Engineer: The target is a surface-adhesin protein E-like domain-containing protein from a Nitrospirota bacterium: MTRLFLMVLLLLSSGPAYAEWVLVDANNSGETVYVDPDTIRGKGDLVKMWALYDFKTIQAVWDTSFLSRESQREYDCREERTRRLELTYFSGNMGSGTVVYSDADEQKWESVQAGSVGDALWKVACDKK

The starting minibinder has 63 residues: MSDDLDDIMEELEKRFFKMYEELYELYFQTKDKKQKKLIKKRMDEVKEQAKKAKKEFKKLKKQ

The predicted pose of the binder on its target:
């Protein structure tokens, strides 16, 4: 059995695929929060959704510089709770550039404070008004 | 020995970044504007503490 079947890759016509980010919040510090509605996945009262946090100015911690952050969170639509499943920081805006930090450690469920940005994201994920 | 120092600096960077990230998540889940300002102030302090720690370790490597 040989590797001859890894013959020809026609990658020349592949264009970049971008998520369709929808604005959820923008604060006075130049930080903007987006969601990708196409990433919403639900089963019963549990919904997963990706969000993007974009920074107007470069941020730095130690030697790590970044301009955006993506996270996947799970939402409990019955109990108004959320938890982070996955996190990635990027050197560029809107998820561009290189990955500079990531964390996939399972987080605890936490309640959503009414009127917070987390609440706005919960409402989007759970299709609430 | 110098490799051990580099490993320590790398571990410290990860710990500072984790502290920053945990504060950032708390910030988005907080409603109260006064508390949000305190969280942001603490996030800025984490950045400054990381900068100072990095500077001190660089001096040790030059020794």
């Amino acid at each position: 059995m040989t590797r001859l079947f890894l013959m020809v890759l026609l990658l020349l016509s592949s264009g970049p695929a971008y998520a369709e980010w929808v604005l959820v919040d923008a604060n006075n510090s130049g930080e903007t929060v987006y969601v990708d509605p196409d990433t919403i996945r639900g089963k019963g009262d549990l919904v997963k959704m990706w969000a993007l946090y974009d920074f107007k100015t470069i941020q730095a911690v130690w030697d790590t510089s970044f301009l955006s952050r993506e996270s996947q969170r799970e939402y409990d639509c019955r109990e108004e709770r959320t938890r982070r499943l996955e996190l990635t920081y990027f050197s560029g805006n809107m998820g561009s550039g290189t990955v500079v930090y990531s964390d996939a450690d399972e987080q605890k469920w936490e309640s959503v404070q009414a009127g917070s940005v987390g609440d706005a994201l919960w409402k989007v994920a759970c299709d609430k008004k | 020995m110098s490799d051990d120092l580099d490993d320590i600096m790398e571990e410290l960077e990860k710990r500072f970044f984790k502290m920053y990230e945990e504060l950032y998540e708390l910030y988005f889940q907080t409603k109260d504007k006064k508390q949000k300002k305190l969280i942001k102030k603490r996030m800025d302090e984490v950045k400054e503490q990381a900068k100072k720690a990095k500077k001190e370790f660089k001096k040790l490597k030059k020794q």

How does it sit?

Analyst: All structures and outcomes here are computed rather than measured, with each swap's effect inferred from the predicted interface. The binder's first helix lies across the target's strands. At one end, both helices gather around Trp62 in a target loop. Midway, binder Phe17 and Tyr20 meet a hydrophobic patch, while Glu21 and Glu25 pair with target arginines. At the other end, binder Phe28 rests against target Val33, Tyr53 and Val117. This is our first template.

Engineer: What do L12V, F16Y and F17R do?

Analyst: Predicted affinity falls sharply, and no reliable pose emerges. Binder Leu12 and Phe16 originally touch target Trp62, while Phe17 covers target Val61, Thr64, Phe66, Tyr89 and Tyr101. Burying a charge there is probably costly, though the swaps can't be separated.

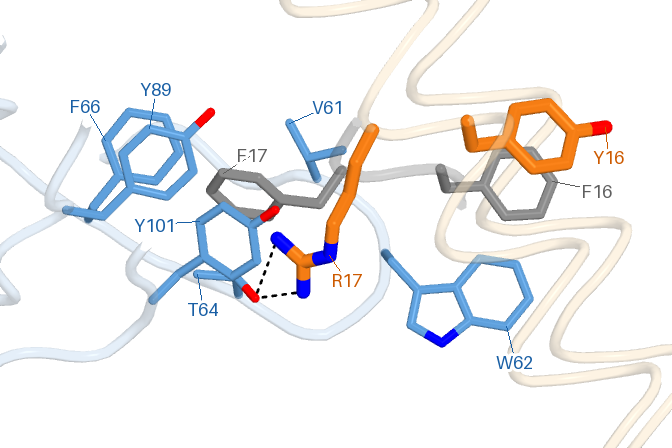
F17R and F16Y near target Trp62, Phe66 and Tyr89, with old side chains gray, new ones orange and target residues blue. Each close-up shows one of several predicted models, with close polar atoms joined by dashes; some don't hold up in repeat predictions, and the text doesn't count them.

Engineer: And E13D with F16W?

Analyst: The pair is predicted to be strongly deleterious, leaving the placement uncertain. The template's Glu13 hydrogen-bonds to target Asp63 and Thr64. The shorter aspartate may not reach, and tryptophan may crowd target Trp62.

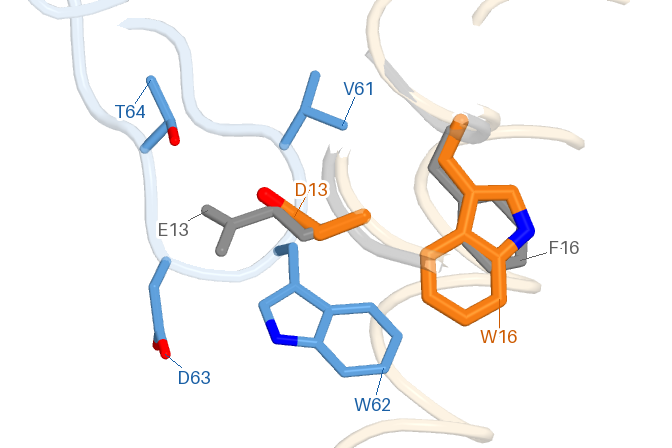
E13D and F16W, overlaid on the template's pose, near target Trp62, Asp63 and Thr64.

Engineer: What about E13D, K31L and K54A?

Analyst: Predicted affinity falls steeply. Binder Asp13 loses those hydrogen bonds, and Ala54 loses the salt bridge to target Asp63. In the binder's loop, Leu31 adds contact with target Gly115, apparently too little to compensate.

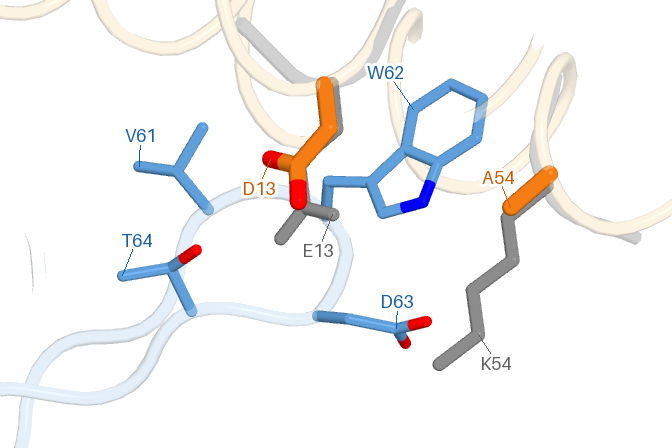
E13D and K54A beside target Trp62 and Asp63.

Engineer: F17T and E21F?

Analyst: They are predicted to be highly deleterious, with no dependable pose. Threonine offers the hydrophobic patch less surface, and phenylalanine cannot reproduce Glu21's salt bridges to target Arg69 and Arg84. Either could matter.

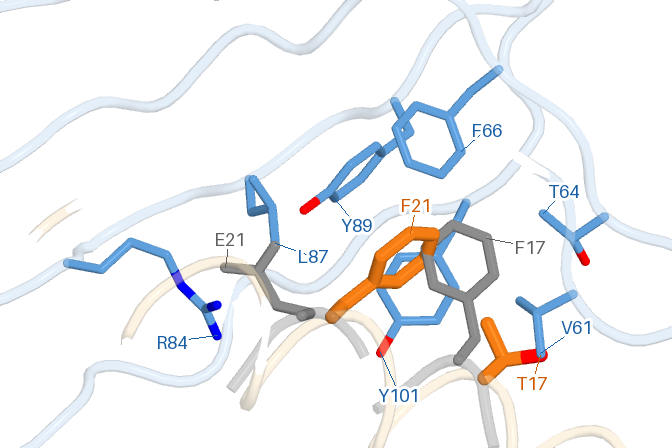
E21F and F17T near target Phe66, Arg84 and Tyr89.

Engineer: How about F16T with D32V?

Analyst: Predicted affinity drops far, and the pose is unresolved. Binder Asp32 only grazes target Gln113, so losing the ring against target Trp62 seems the likelier cause.

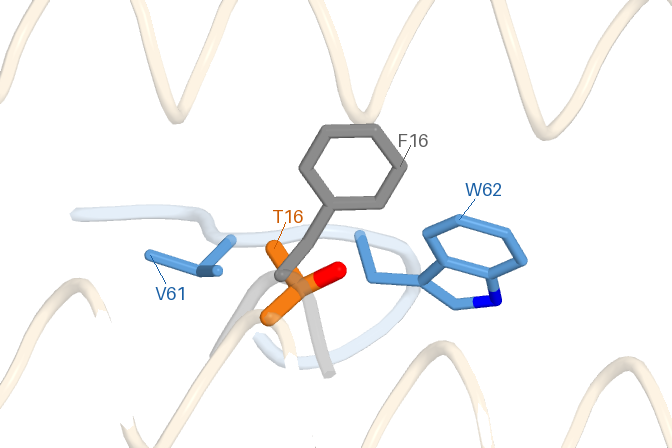
F16T beside target Val61 and Trp62.

Engineer: Y20F and A53V?

Analyst: Predicted affinity rises, and this design becomes the template. Binder Phe20 stays against target Val61 and Phe66, and Val53 presents a larger nonpolar group to target Trp62. Binder Tyr27 also gains a hydrogen bond to target Ser29. Better hydrophobic fit is plausible, but neither swap can take sole credit.

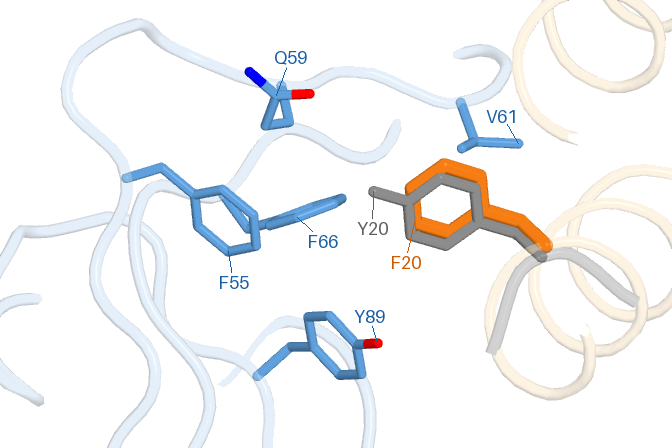
Y20F among target Phe55, Val61 and Phe66.

Engineer: What happens with F17I, K31S and K51E?

Analyst: Together they are predicted to be beneficial, and all carry forward. Binder Ile17 keeps most of the hydrophobic patch, though not target Phe66. Ser31 adds hydrogen bonds to target Gln113 and the Ala114 backbone, perhaps steadying the binder's loop. Glu51 just brushes target Trp62.

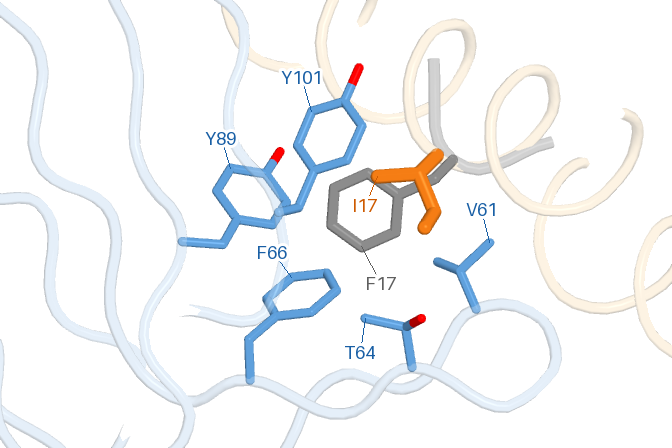
F17I near target Val61, Tyr89 and Tyr101.

Engineer: E21R with Y24D?

Analyst: Predicted affinity holds about level, so the template stays. Binder Arg21 sits near the like charge of target Arg84 but pairs with target Asp103. Asp24 takes over Glu21's links to target Arg69 and Tyr89, so the swaps may compensate for each other.

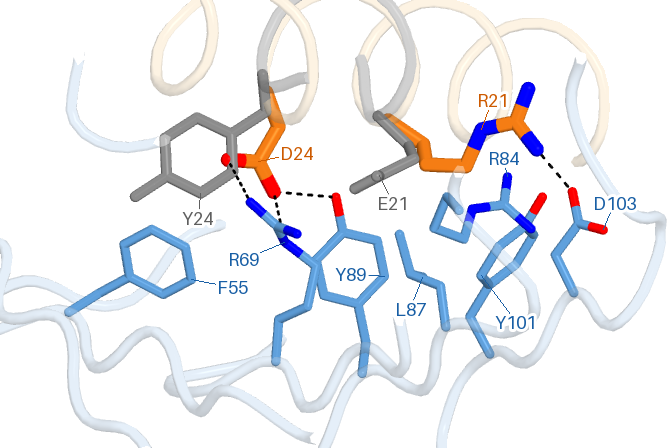
E21R and Y24D near target Arg69, Tyr89 and Asp103.

Engineer: And Y24R with T30H?

Analyst: There is a large fall in predicted affinity, and no trustworthy pose. The template's Tyr24 lies against target Glu31, Phe55 and Arg69, and that arginine could repel another. Binder Thr30 has little contact to lose.

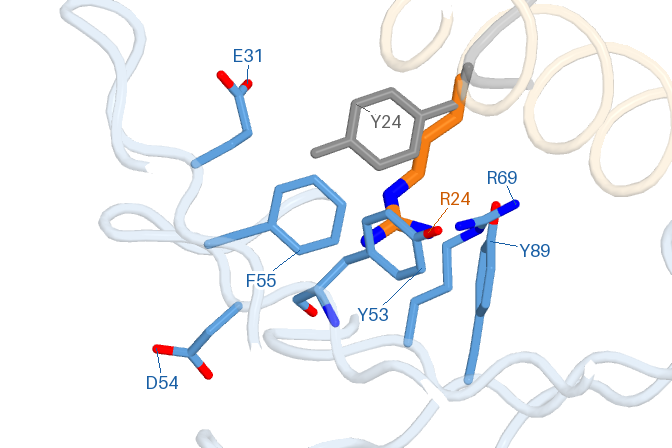
Y24R, overlaid on the template's pose, near target Glu31, Phe55 and Arg69.

Engineer: E51Q and K58E?

Analyst: These are predicted to be neutral and aren't kept. Both sit on the second helix, at the interface's fringe. Binder Gln51 gains a hydrogen bond to the backbone of target Trp62 as binder Lys54 loses one, possibly an even trade.

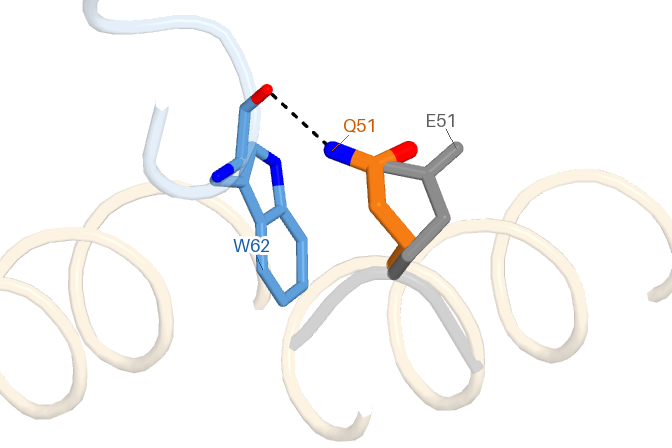
E51Q beside target Trp62.

Engineer: What of I8L, M9E and F28Q?

Analyst: Predicted affinity hardly moves, and the template stands. Binder Leu8 makes no lasting contact, and Glu9 still touches target Trp62. Gln28 loses target Val33 but keeps Tyr53 and the backbone hydrogen bonds to Val117 and Gly118, which may suffice.

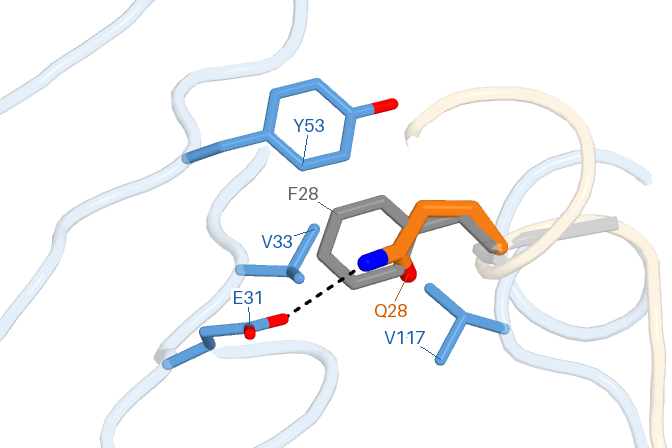
F28Q near target Val33, Tyr53 and Val117.

Engineer: M9Y with E21W?

Analyst: This design is predicted to be strongly deleterious. Binder Tyr9 gains hydrogen bonds to target Trp62 and Asp63, but binder Glu13 loses its bonds to that loop's backbone. Trp21 gives up the salt bridges to target Arg69 and Arg84. The lost polar contacts probably outweigh the gains.

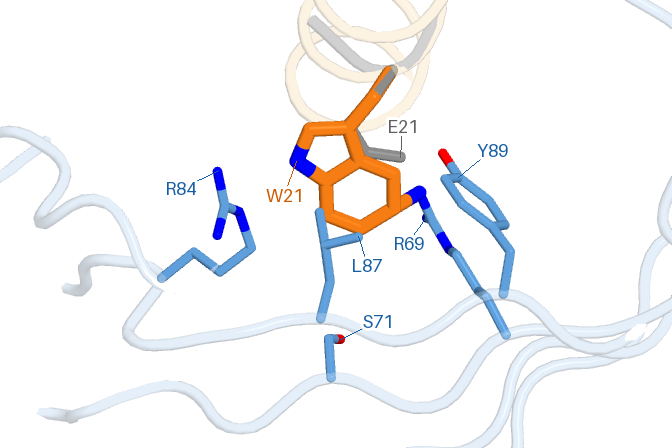
E21W near target Arg69, Arg84 and Tyr89.

Engineer: F28I, A50M and K54V?

Analyst: Predicted affinity falls heavily, without a settled pose. Branched isoleucine may fit Phe28's site poorly, methionine may crowd target Trp62, and valine cannot pair with target Asp63. Their shares are unknown.

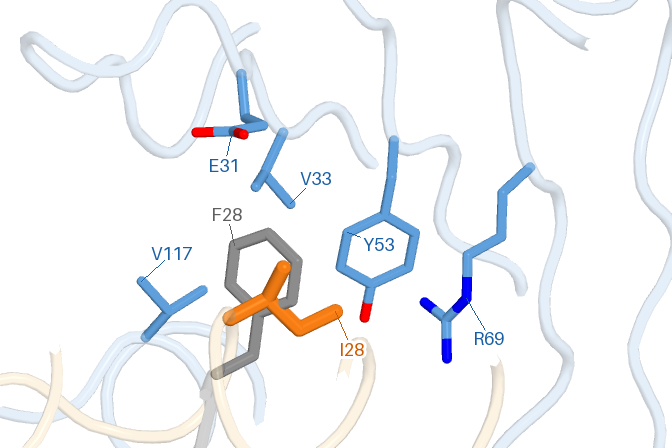
F28I, overlaid on the template's pose, near target Val33, Tyr53 and Val117.

Engineer: I17N, E25K and F28L?

Analyst: The combination is predicted to be severely deleterious, and its placement is unclear. In the template's pose, binder Asn17 would bring polarity to the hydrophobic patch, Lys25 would face target Arg69, Arg73 and Arg84, and Leu28 would reshape the contact with target Tyr53. Any might contribute.

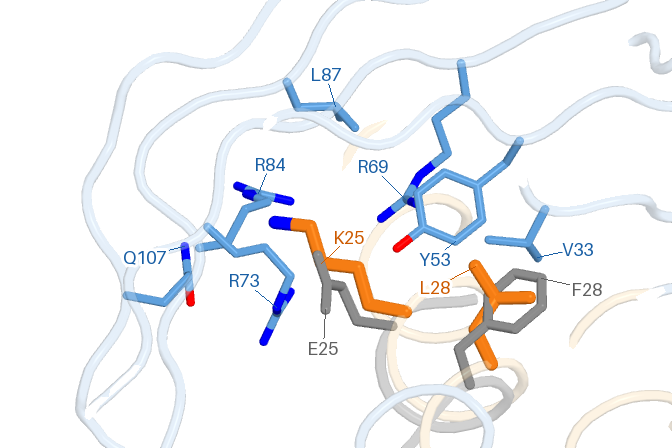
F28L and E25K, overlaid on the template's pose, near target Tyr53, Arg73 and Arg84.

Engineer: F28W and S31Q?

Analyst: Predicted affinity rises, making this the template. Binder Trp28 keeps phenylalanine's contacts and also reaches target Asn27. Gln31 trades serine's side-chain hydrogen bonds for packing against target Gln113. Broader coverage by the pair may explain the gain.

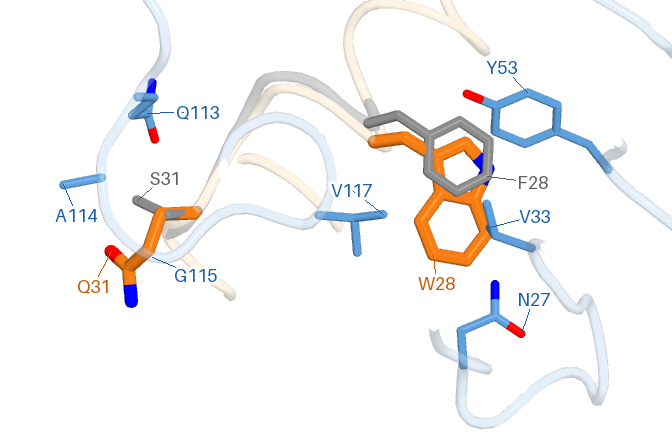
F28W and S31Q near target Asn27, Tyr53 and Gln113.

Engineer: I17V with K54Q?

Analyst: The predicted effect is neutral, so neither is kept. Binder Val17 touches the same residues as isoleucine, and Gln54 replaces the salt bridge to target Asp63 with a hydrogen bond, seemingly an adequate substitute.

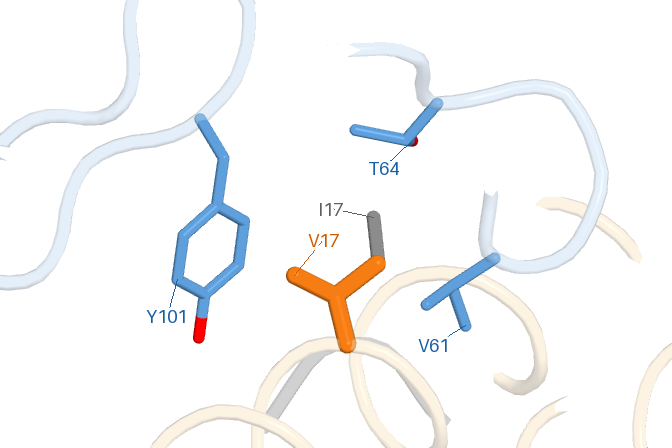
I17V near target Val61, Thr64 and Tyr101.

Engineer: F20Y with E25Q?

Analyst: Predicted affinity is essentially unchanged, and the template remains. Binder Tyr20 loses target Phe55 but keeps Val61 and Phe66. Gln25 hydrogen-bonds to target Arg73, Arg84 and Gln107, suggesting that an uncharged polar group can serve here.

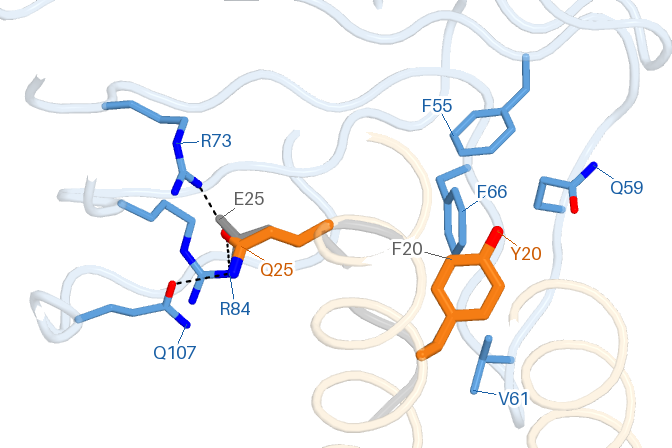
F20Y and E25Q near target Phe66, Arg73 and Arg84.

Engineer: Which design is best overall?

Analyst: The one carrying F17I, Y20F, F28W, K31Q, K51E and A53V, with predicted affinity far above the start: MSDDLDDIMEELEKRFIKMFEELYELYWQTQDKKQKKLIKKRMDEVKEQAEKVKKEFKKLKKQ

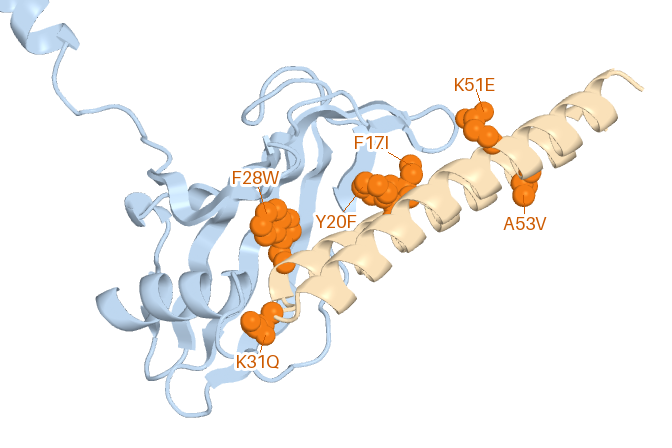
The final complex, target pale blue and binder pale orange, with side chains changed from the start as orange spheres.

Engineer: So what does this target want from a binder?

Analyst: The swaps come in groups, so single-position preferences are inferences. The predictions favor a hydrophobic middle on the first helix, with isoleucine or valine at 17 and an aromatic ring at 20. Tryptophan at 28, paired with glutamine at 31, does best near target Tyr53 and Gln113, although glutamine at 28 is tolerated.

Around target Trp62, they favor keeping binder Phe16 and Val53, Glu13 to reach the loop's backbone, and lysine or glutamine at 54. The target's arginines suit glutamate at binder position 21, with Tyr24 alongside, and glutamate or glutamine at 25. Arginine at 21 is tolerated when aspartate at 24 supplies the acid.

The designs that fare badly suggest avoiding a shortened 13, replacements for Phe16, polar residues at 17, aromatics at 21, positive charge at 24 or 25, isoleucine or leucine at 28, and small nonpolar residues at 54.